# A Minibinder on the Helical Face of a DUF3240 Protein

The surface covered by this 89-residue minibinder consists of two helices of a DUF3240 domain-containing protein and the loops that follow them. It presents a patch of nonpolar side chains bordered by polar and charged ones.

Target sequence: MRPDSDACLKLILPRALEEQVVEFLLHRPQLAGAFVACAVDGHGSSRFMVSAGEEVRGRTERVKIEILTREDMARELVQELRALLPDTNVSYWITAVLAAGSFS

Starting binder: MARRRVRVGRVRLGPNDSVNMLFIDDEWFVNFNIRGRTKLIAVRDDDPEAIRARIVRRLRRFLREVGEDDEAAIERIARRVARLYDELR

Modelled complex:
């Protein structure tokens, strides 16, 4: 975790892209020092969360990745990921983080 | 003013097929997105010809893995991707 993290970048992506995105993030530790991934179900009518195929099947096909970092670094990661993965079903949002830390 | 710059490039091979390149912080990232399959490679080397060769070799391998059996097509795609690298490096 970066000492001055003030943002969380949240990515929602098809499970098939998880390995590539995680590998990319591991090569970018100065931007993405700490992140977690979990399997999620996307729901609703918004293309933001689900593809049309996933709506039909009703299966868990998504991964959420959360990255604690600085806002400028989160925005940079989005630009880099857009360059690598154009035309893919990847959604994101960035939230402010009031405090972050570790007990060790 | 000899700062590293981010370099981005794309070879569009079809409506849903592309090869995308990103150079940042002295490392090349190349994503192959072809026939519904994707593959990321990350390459760092002092020799730009070694980088080029690895991209082309990995691309040829990936194309065969995703079912492209036309060797002329493989070579045509490889030349386009190599040309993109030559333009960006």
């Amino acid at each position: 975790m970066r000492p001055d993290s003030d943002a969380c970048l949240k990515l929602i992506l098809p499970r098939a892209l998880e390995e590539q995105v995680v590998e990319f993030l591991l090569h970018r530790p100065q931007l993405a020092g700490a992140f977690v991934a979990c399997a999620v179900d996307g729901h609703g009518s918004s293309r933001f969360m689900v593809s049309a195929g996933e709506e039909v099947r009703g299966r868990t096909e998504r991964v959420k990745i959360e990255i604690l970092t600085r806002e400028d670094m989160a925005r940079e990661l989005v630009q880099e990921l857009r360059a690598l993965l154009p035309d893919t079903n990847v959604s994101y949002w960035i939230t402010a983080v009031l405090a972050a830390g570790s007990f060790s | 003013m000899a700062r590293r710059r981010v370099r981005v490039g794309r070879v569009r091979l079809g409506p849903n097929d592309s090869v995308n390149m990103l150079f940042i912080d002295d490392e090349w990232f190349v994503n192959f997105n072809i026939r519904g399959r994707t593959k990321l490679i990350a390459v760092r080397d002092d020799d730009p010809e070694a980088i080029r060769a690895r991209i082309v070799r990995r691309l040829r391998r990936f194309l065969r893995e995703v079912g492209e059996d036309d060797e002329a097509a493989i070579e045509r795609i490889a030349r386009r991707v190599a040309r993109l690298y030559d333009e960006l490096r």

The binder lays four β-strands across this surface. Its L22, F29 and L40 meet target F24 and L84. At one edge, binder D25 pairs with target R28; at the other, binder R10 and R12 pair with target D87.

Nothing here is measured: both the structures and their effects on binding are computed predictions. Each variant is compared with the reference, the best design up to that point.

## 1. D25→Y

D25→Y is a predicted loss for binding. In the starting design, this loop aspartate forms a salt bridge with target R28. Tyrosine is bulky and uncharged, so losing the ion pair is a plausible cause, although the variant cannot be placed reliably on the target. The aspartate stays.

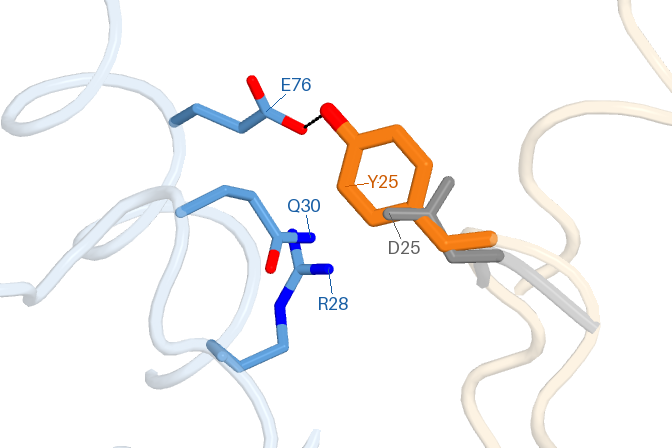
D25→Y near target R28, Q30 and E76, with the old side chain in gray, the new in orange and target residues in blue. Throughout, dashed lines are the polar contacts of just the one model drawn; a bond that most other predictions lack is treated as absent in the text.

## 2. V8→M and L40→N

With V8→M and L40→N, predicted binding goes down sharply. Binder V8, on strand 1, touches target A83, while L40, on strand 4, lies against target Q20, E23, F24 and L84. No dependable complex emerges. Asparagine may be too polar for its surroundings, or methionine too long, and the two effects cannot be separated.

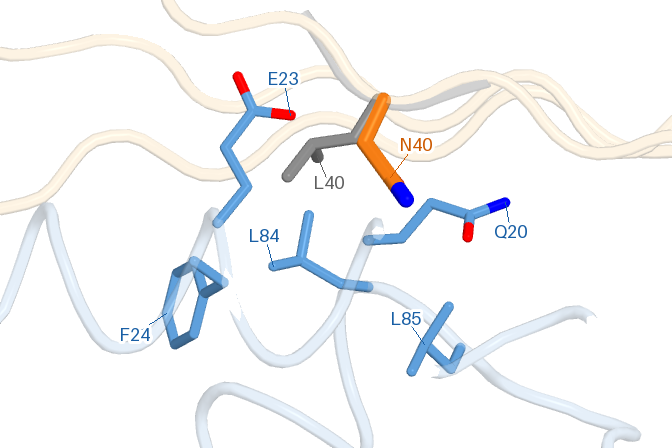
L40→N, overlaid on the reference pose, with target Q20, E23, F24 and L84.

## 3. R10→H and R12→L

For R10→H with R12→L, the computed verdict is strongly unfavorable. Both strand 1 arginines form salt bridges with target D87, and R10 also rests on target P86. The replacements are shorter and largely uncharged, which probably leaves D87 without a partner, though the variant's position is uncertain.

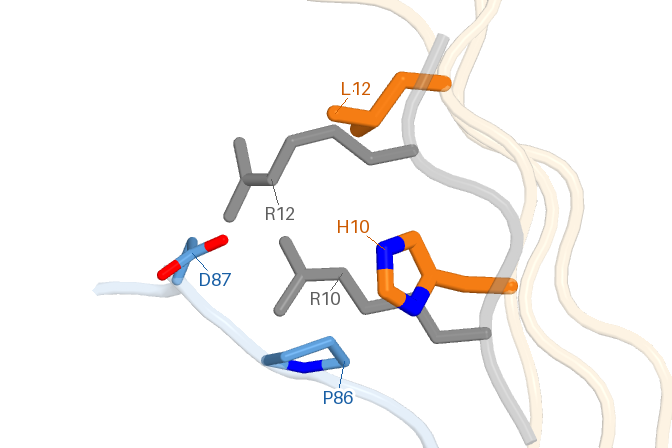
R10→H and R12→L beside target P86 and D87.

## 4. F29→M and L40→V

F29→M with L40→V brings a decline from the reference in predicted affinity. Binder F29, on strand 3, contacts target F24, H27, R28 and L84, sharing F24 and L84 with binder L40. The new contacts are unresolved. Since both substitutions remain nonpolar, the result suggests that shape matters at one or both positions.

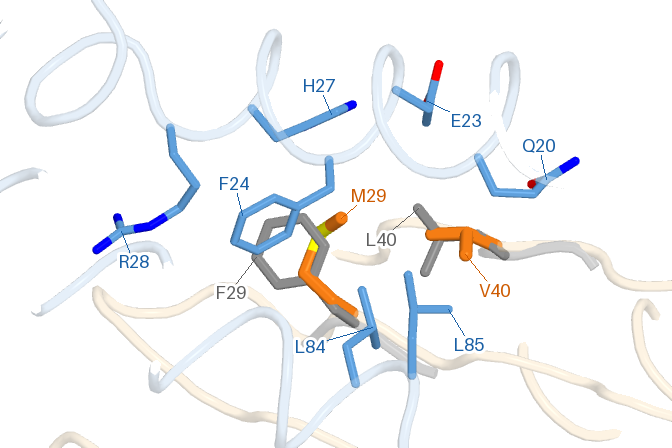
F29→M and L40→V among target Q20, F24, H27, R28 and L84.

## 5. N20→R

N20→R is a loss for modelled binding. On strand 2, the asparagine touches target L84 and P86; arginine keeps only P86. Binder I24 gains a contact with target F24, but binder L22 loses target E80, and both salt bridges to target D87 disappear. Another positive charge near binder R10 and R12 may disturb their pairing.

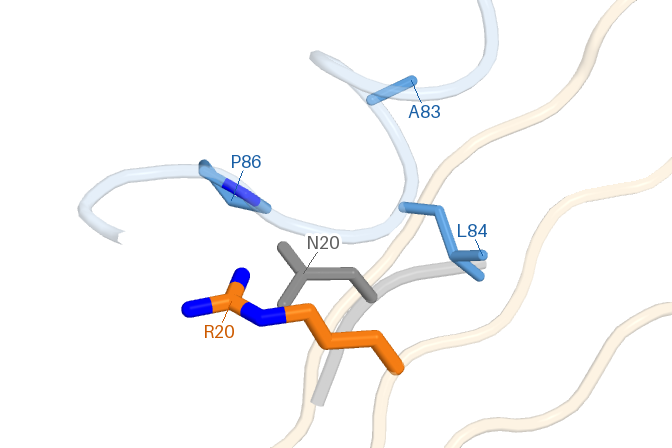
N20→R beside target A83, L84 and P86.

## 6. N20→L and L22→K

When N20→L is combined with L22→K, expected binding falls steeply. Binder L22, on strand 2, ordinarily lies against target F24, E80 and L84, but this variant finds no well-defined placement. Burying a lysine could cost more than any attraction to E80 repays, and replacing the polar binder N20 may also contribute.

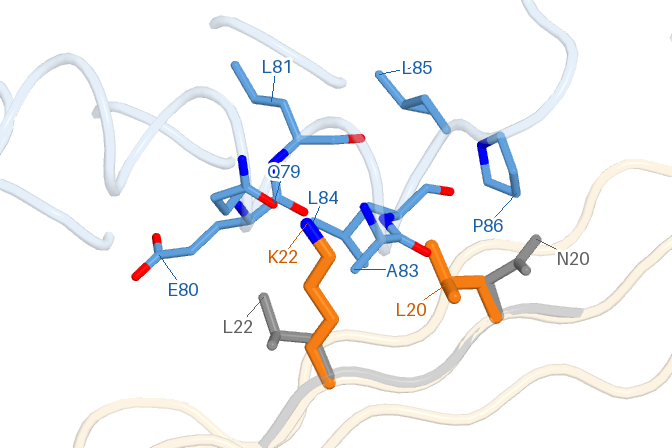
N20→L and L22→K, overlaid on the reference pose, with target E80, A83, L84 and P86.

## 7. F29→L

Evaluated alone, F29→L is predicted to be highly unfavorable. The binder's phenylalanine sits among target F24, H27, R28 and L84, and with leucine the complex is no longer modelled convincingly. A broad, flat ring apparently fits these neighbors in a way that a smaller, branched side chain cannot. The starting design remains the reference.

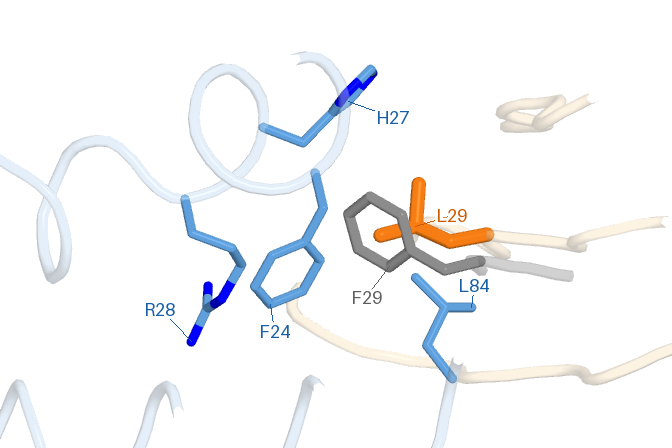
F29→L amid target F24, H27, R28 and L84.

## 8. K39→E and D46→P

K39→E with D46→P gives an improvement over the reference in predicted affinity. Binder position 39, on strand 4, only grazes target Q20 with either side chain, and loop position 46 has no persistent target contact before or after. The contacts do not explain the gain. Both substitutions are carried forward.

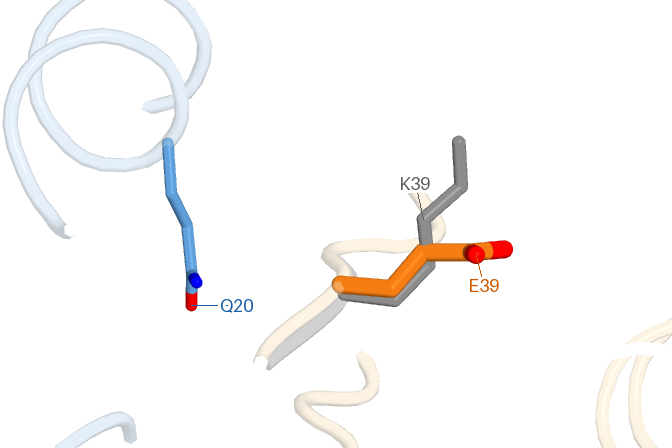
K39→E near target Q20.

## 9. E27→I and T38→Y

E27→I with T38→Y is a predicted gain for binding. On strand 3, isoleucine gives up the glutamate's hydrogen bond to target H27 but still leans on that residue. On strand 4, threonine touches target L17, whereas tyrosine covers A16 as well. Better nonpolar packing at either site could account for the result. Both substitutions join the reference.

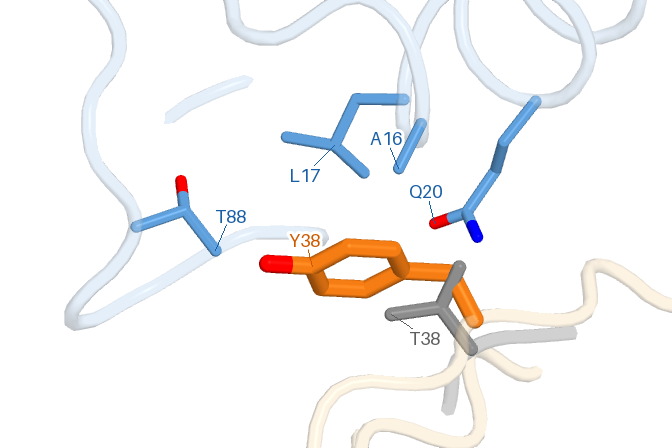
T38→Y beside target A16, L17, Q20 and T88.

## 10. Y38→L

With Y38→L, computed binding drops a long way. Leucine keeps target L17 and reaches T88 but lets go of A16. The effect spreads: binder F29 loses target R28, and binder L40 loses target E23 and F24. The tyrosine seems to help seat the neighboring side chains, and it is retained.

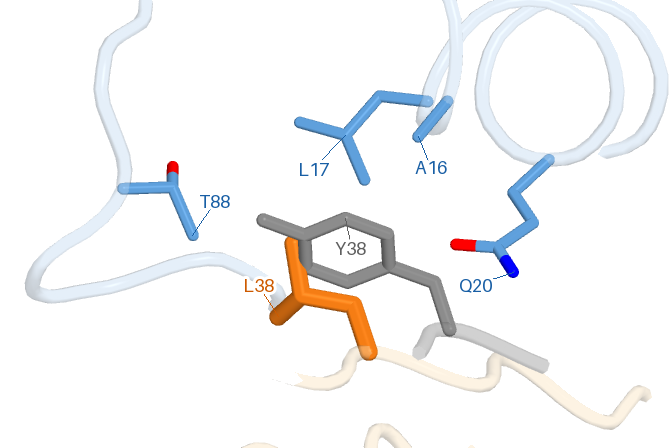
Y38→L beside target A16, L17, Q20 and T88.

## 11. N31→L

The prediction for N31→L is strongly unfavorable. This strand 3 asparagine touches target L84 and L85 and hydrogen-bonds to the L84 backbone. Leucine cannot form that bond and instead meets target L85, P86 and T88.

The binder shifts, so that its V8, R10 and L22 lose target A83, P86 and F24, respectively. Binder L22 moves onto target A83, and binder R4 pairs with target E80 while approaching the like charge of R28. The asparagine's amide probably helps keep the sheet aligned.

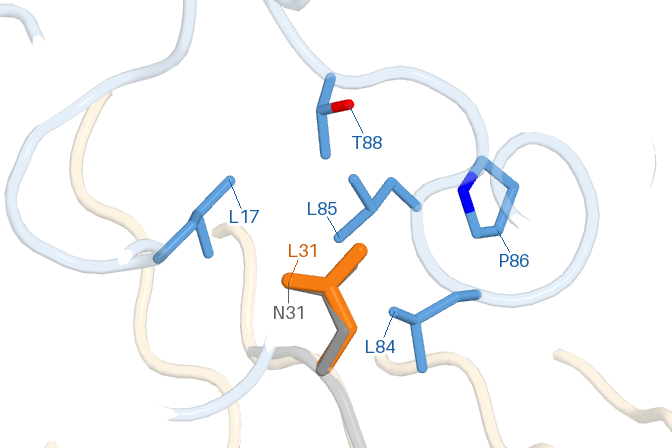
N31→L with target L84, L85, P86 and T88, the old binder overlaid on the new pose.

## 12. I24→S and F29→Y

I24→S with F29→Y produces a large decline in expected affinity. Binder I24, on strand 2, lies against target R28 and E80. Serine offers much less packing surface, while tyrosine adds a hydroxyl to the closely surrounded ring at binder position 29. Either could be responsible, and there is no trustworthy structure to consult.

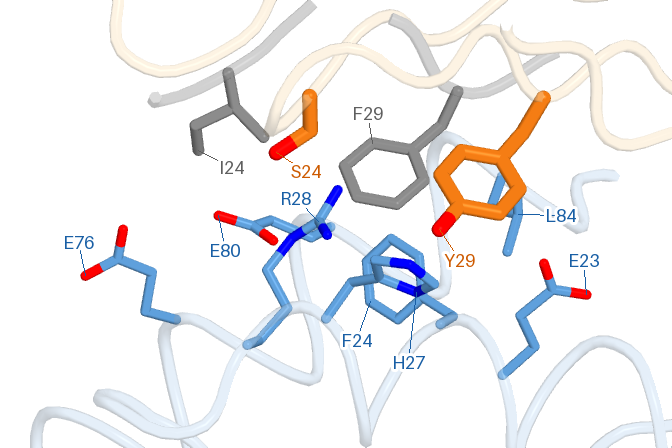
I24→S and F29→Y among target F24, H27, R28, E80 and L84.

## 13. R12→E

R12→E is predicted to be roughly binding-neutral. The salt bridge to target D87 gives way to two negative charges close together, so the contacts alone would suggest a penalty. Water may screen the repulsion, or binder R10 may be a sufficient partner for D87. The reference keeps R12.

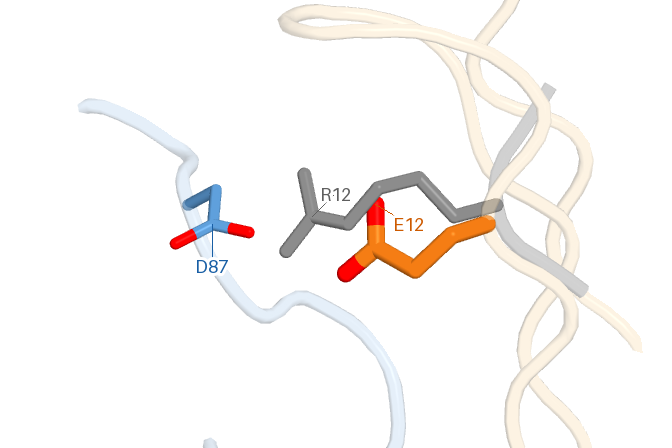
R12→E near target D87.

## 14. I24→Q

With I24→Q, modelled binding goes down greatly, and the binder's placement becomes doubtful. Although target R28 and E80 end in charged groups, their stems are hydrocarbon. The compact isoleucine probably packs against those stems better than a flexible, polar glutamine can.

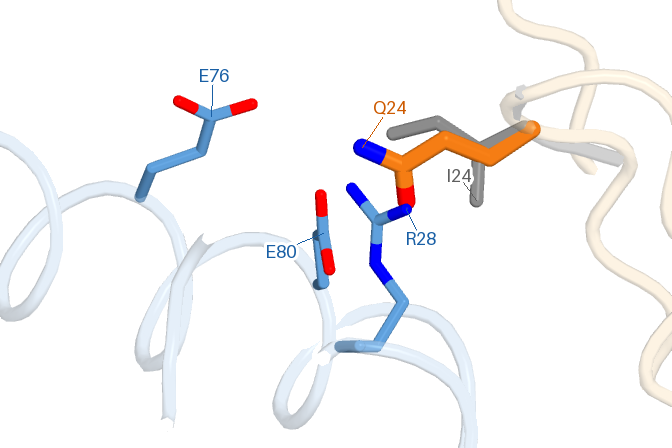
I24→Q, overlaid on the reference pose, with target R28, E76 and E80.

## 15. R10→F and R12→A

For R10→F with R12→A, the computed effect is very unfavorable. Neither replacement can form a salt bridge with target D87, and whether phenylalanine takes over the contact with target P86 is unresolved. The tolerance of R12→E points toward R10 as the more important arginine, although this variant does not isolate it.

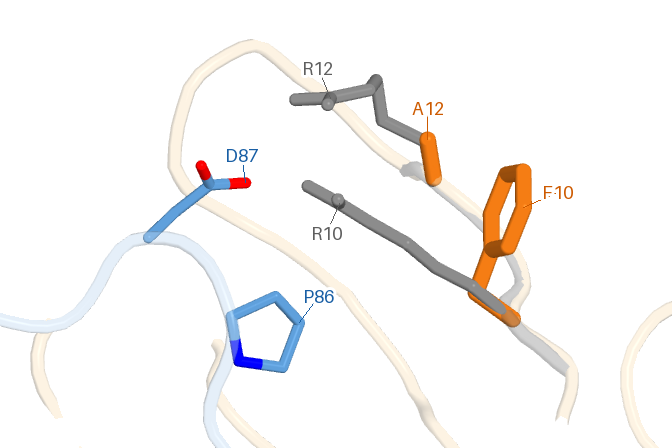
R10→F and R12→A, overlaid on the reference pose, with target P86 and D87.

## 16. N20→Q and N33→D

N20→Q with N33→D falls far below the reference in predicted affinity. Binder N20 rests on target P86, and binder N33, on strand 3, brushes target P86 and T88. The variant has no clear binding geometry. Glutamine might crowd this target loop, or aspartate might be repelled by its D87.

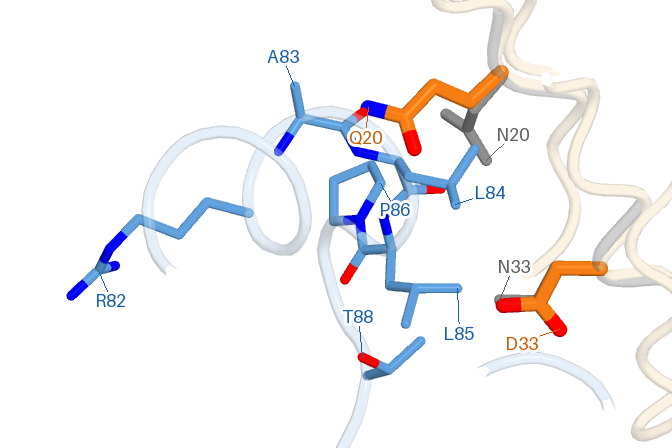
N20→Q and N33→D, overlaid on the reference pose, with target L84, L85, P86 and T88.

## 17. N20→Y and L22→Q

N20→Y with L22→Q is a major loss for predicted binding. The pair introduces a large ring at the position facing target P86 and a polar amide where leucine meets target F24, E80 and L84. Crowding and lost nonpolar packing are both plausible, but the complex is too uncertain to show either.

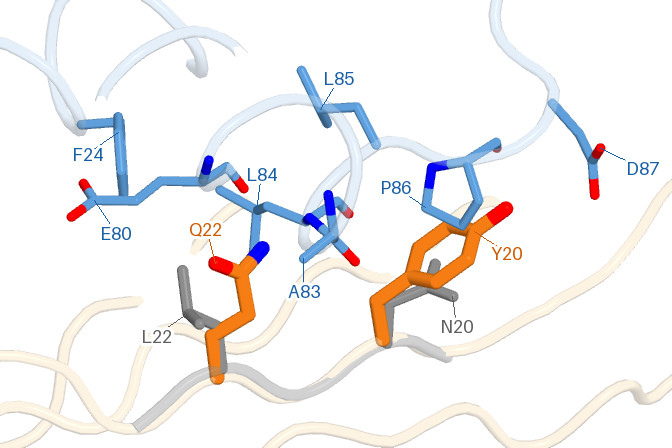
N20→Y and L22→Q, overlaid on the reference pose, with target F24, E80, L84 and P86.

## 18. M21→F

With M21→F, predicted binding goes up. Neither side chain makes lasting contact with the target, so the interface offers no direct explanation. Side chains alternate along a strand, and binder N20 and L22 face the target, so position 21 probably points into the binder's own core, where phenylalanine might steady strand 2. The substitution is kept.

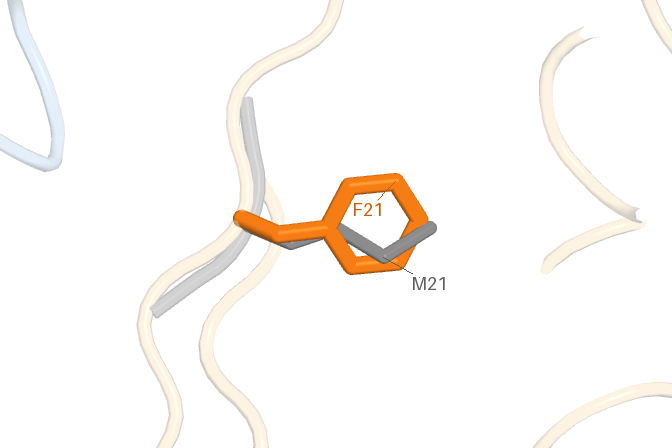
M21→F, with no target residue close enough to be drawn.

## 19. R10→I and F29→N

R10→I with F29→N is computed to be highly unfavorable. The pair removes both an arginine that engages target P86 and D87 and the ring that sits among target F24, H27, R28 and L84. No reliable placement results. The effect of F29→L suggests that losing the ring could suffice, but both changes may contribute, and neither is kept.

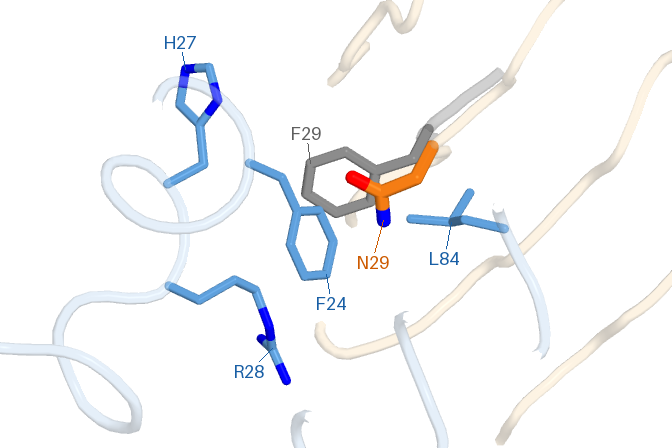
F29→N amid target F24, H27, R28 and L84.

## The final design

The best design is variant 18, which carries M21→F, E27→I, T38→Y, K39→E and D46→P. Its predicted binding is far better than that of the starting design, and its interface is modelled with confidence.

Final binder: MARRRVRVGRVRLGPNDSVNFLFIDDIWFVNFNIRGRYELIAVRDPDPEAIRARIVRRLRRFLREVGEDDEAAIERIARRVARLYDELR

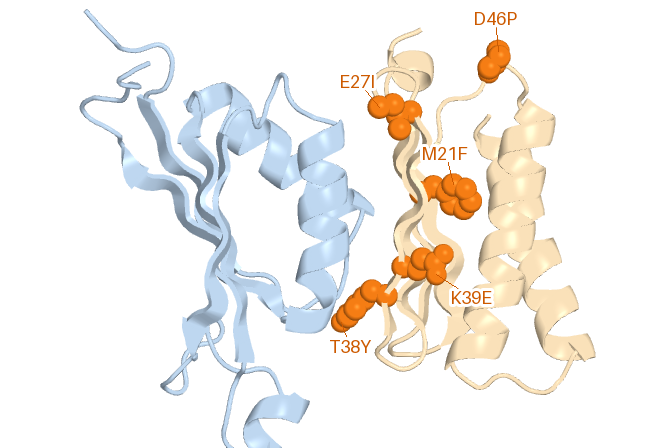
The final complex, with the target in pale blue, the binder in pale orange and side chains that differ from the start as orange spheres.

## What this target wants from a binder

The predictions favor a sheet that covers target F24, L84 and their neighbors with well-fitted nonpolar side chains. Single substitutions support phenylalanine over leucine at binder position 29, isoleucine over glutamine at 24, and tyrosine over leucine at 38, where the ring meets target A16 and L17. Leucines at binder positions 22 and 40 complete the patch, though the evidence for them comes from paired substitutions.

Around this center, the predictions favor binder D25 opposite target R28, a small asparagine at binder position 20 beside target P86, and probably binder R10 opposite target D87; binder position 12 tolerates charge reversal. Asparagine is also preferred to leucine at binder position 31, although its hydrogen bond to the target backbone does not appear in the final model. Positions without direct contact deserve attention too, as binder F21 shows.

The changes to avoid, on these predictions, are shrinking the contacting aromatic rings, placing polar groups on the nonpolar patch, adding bulk beside target P86, and leaving target R28 or D87 without an opposite charge.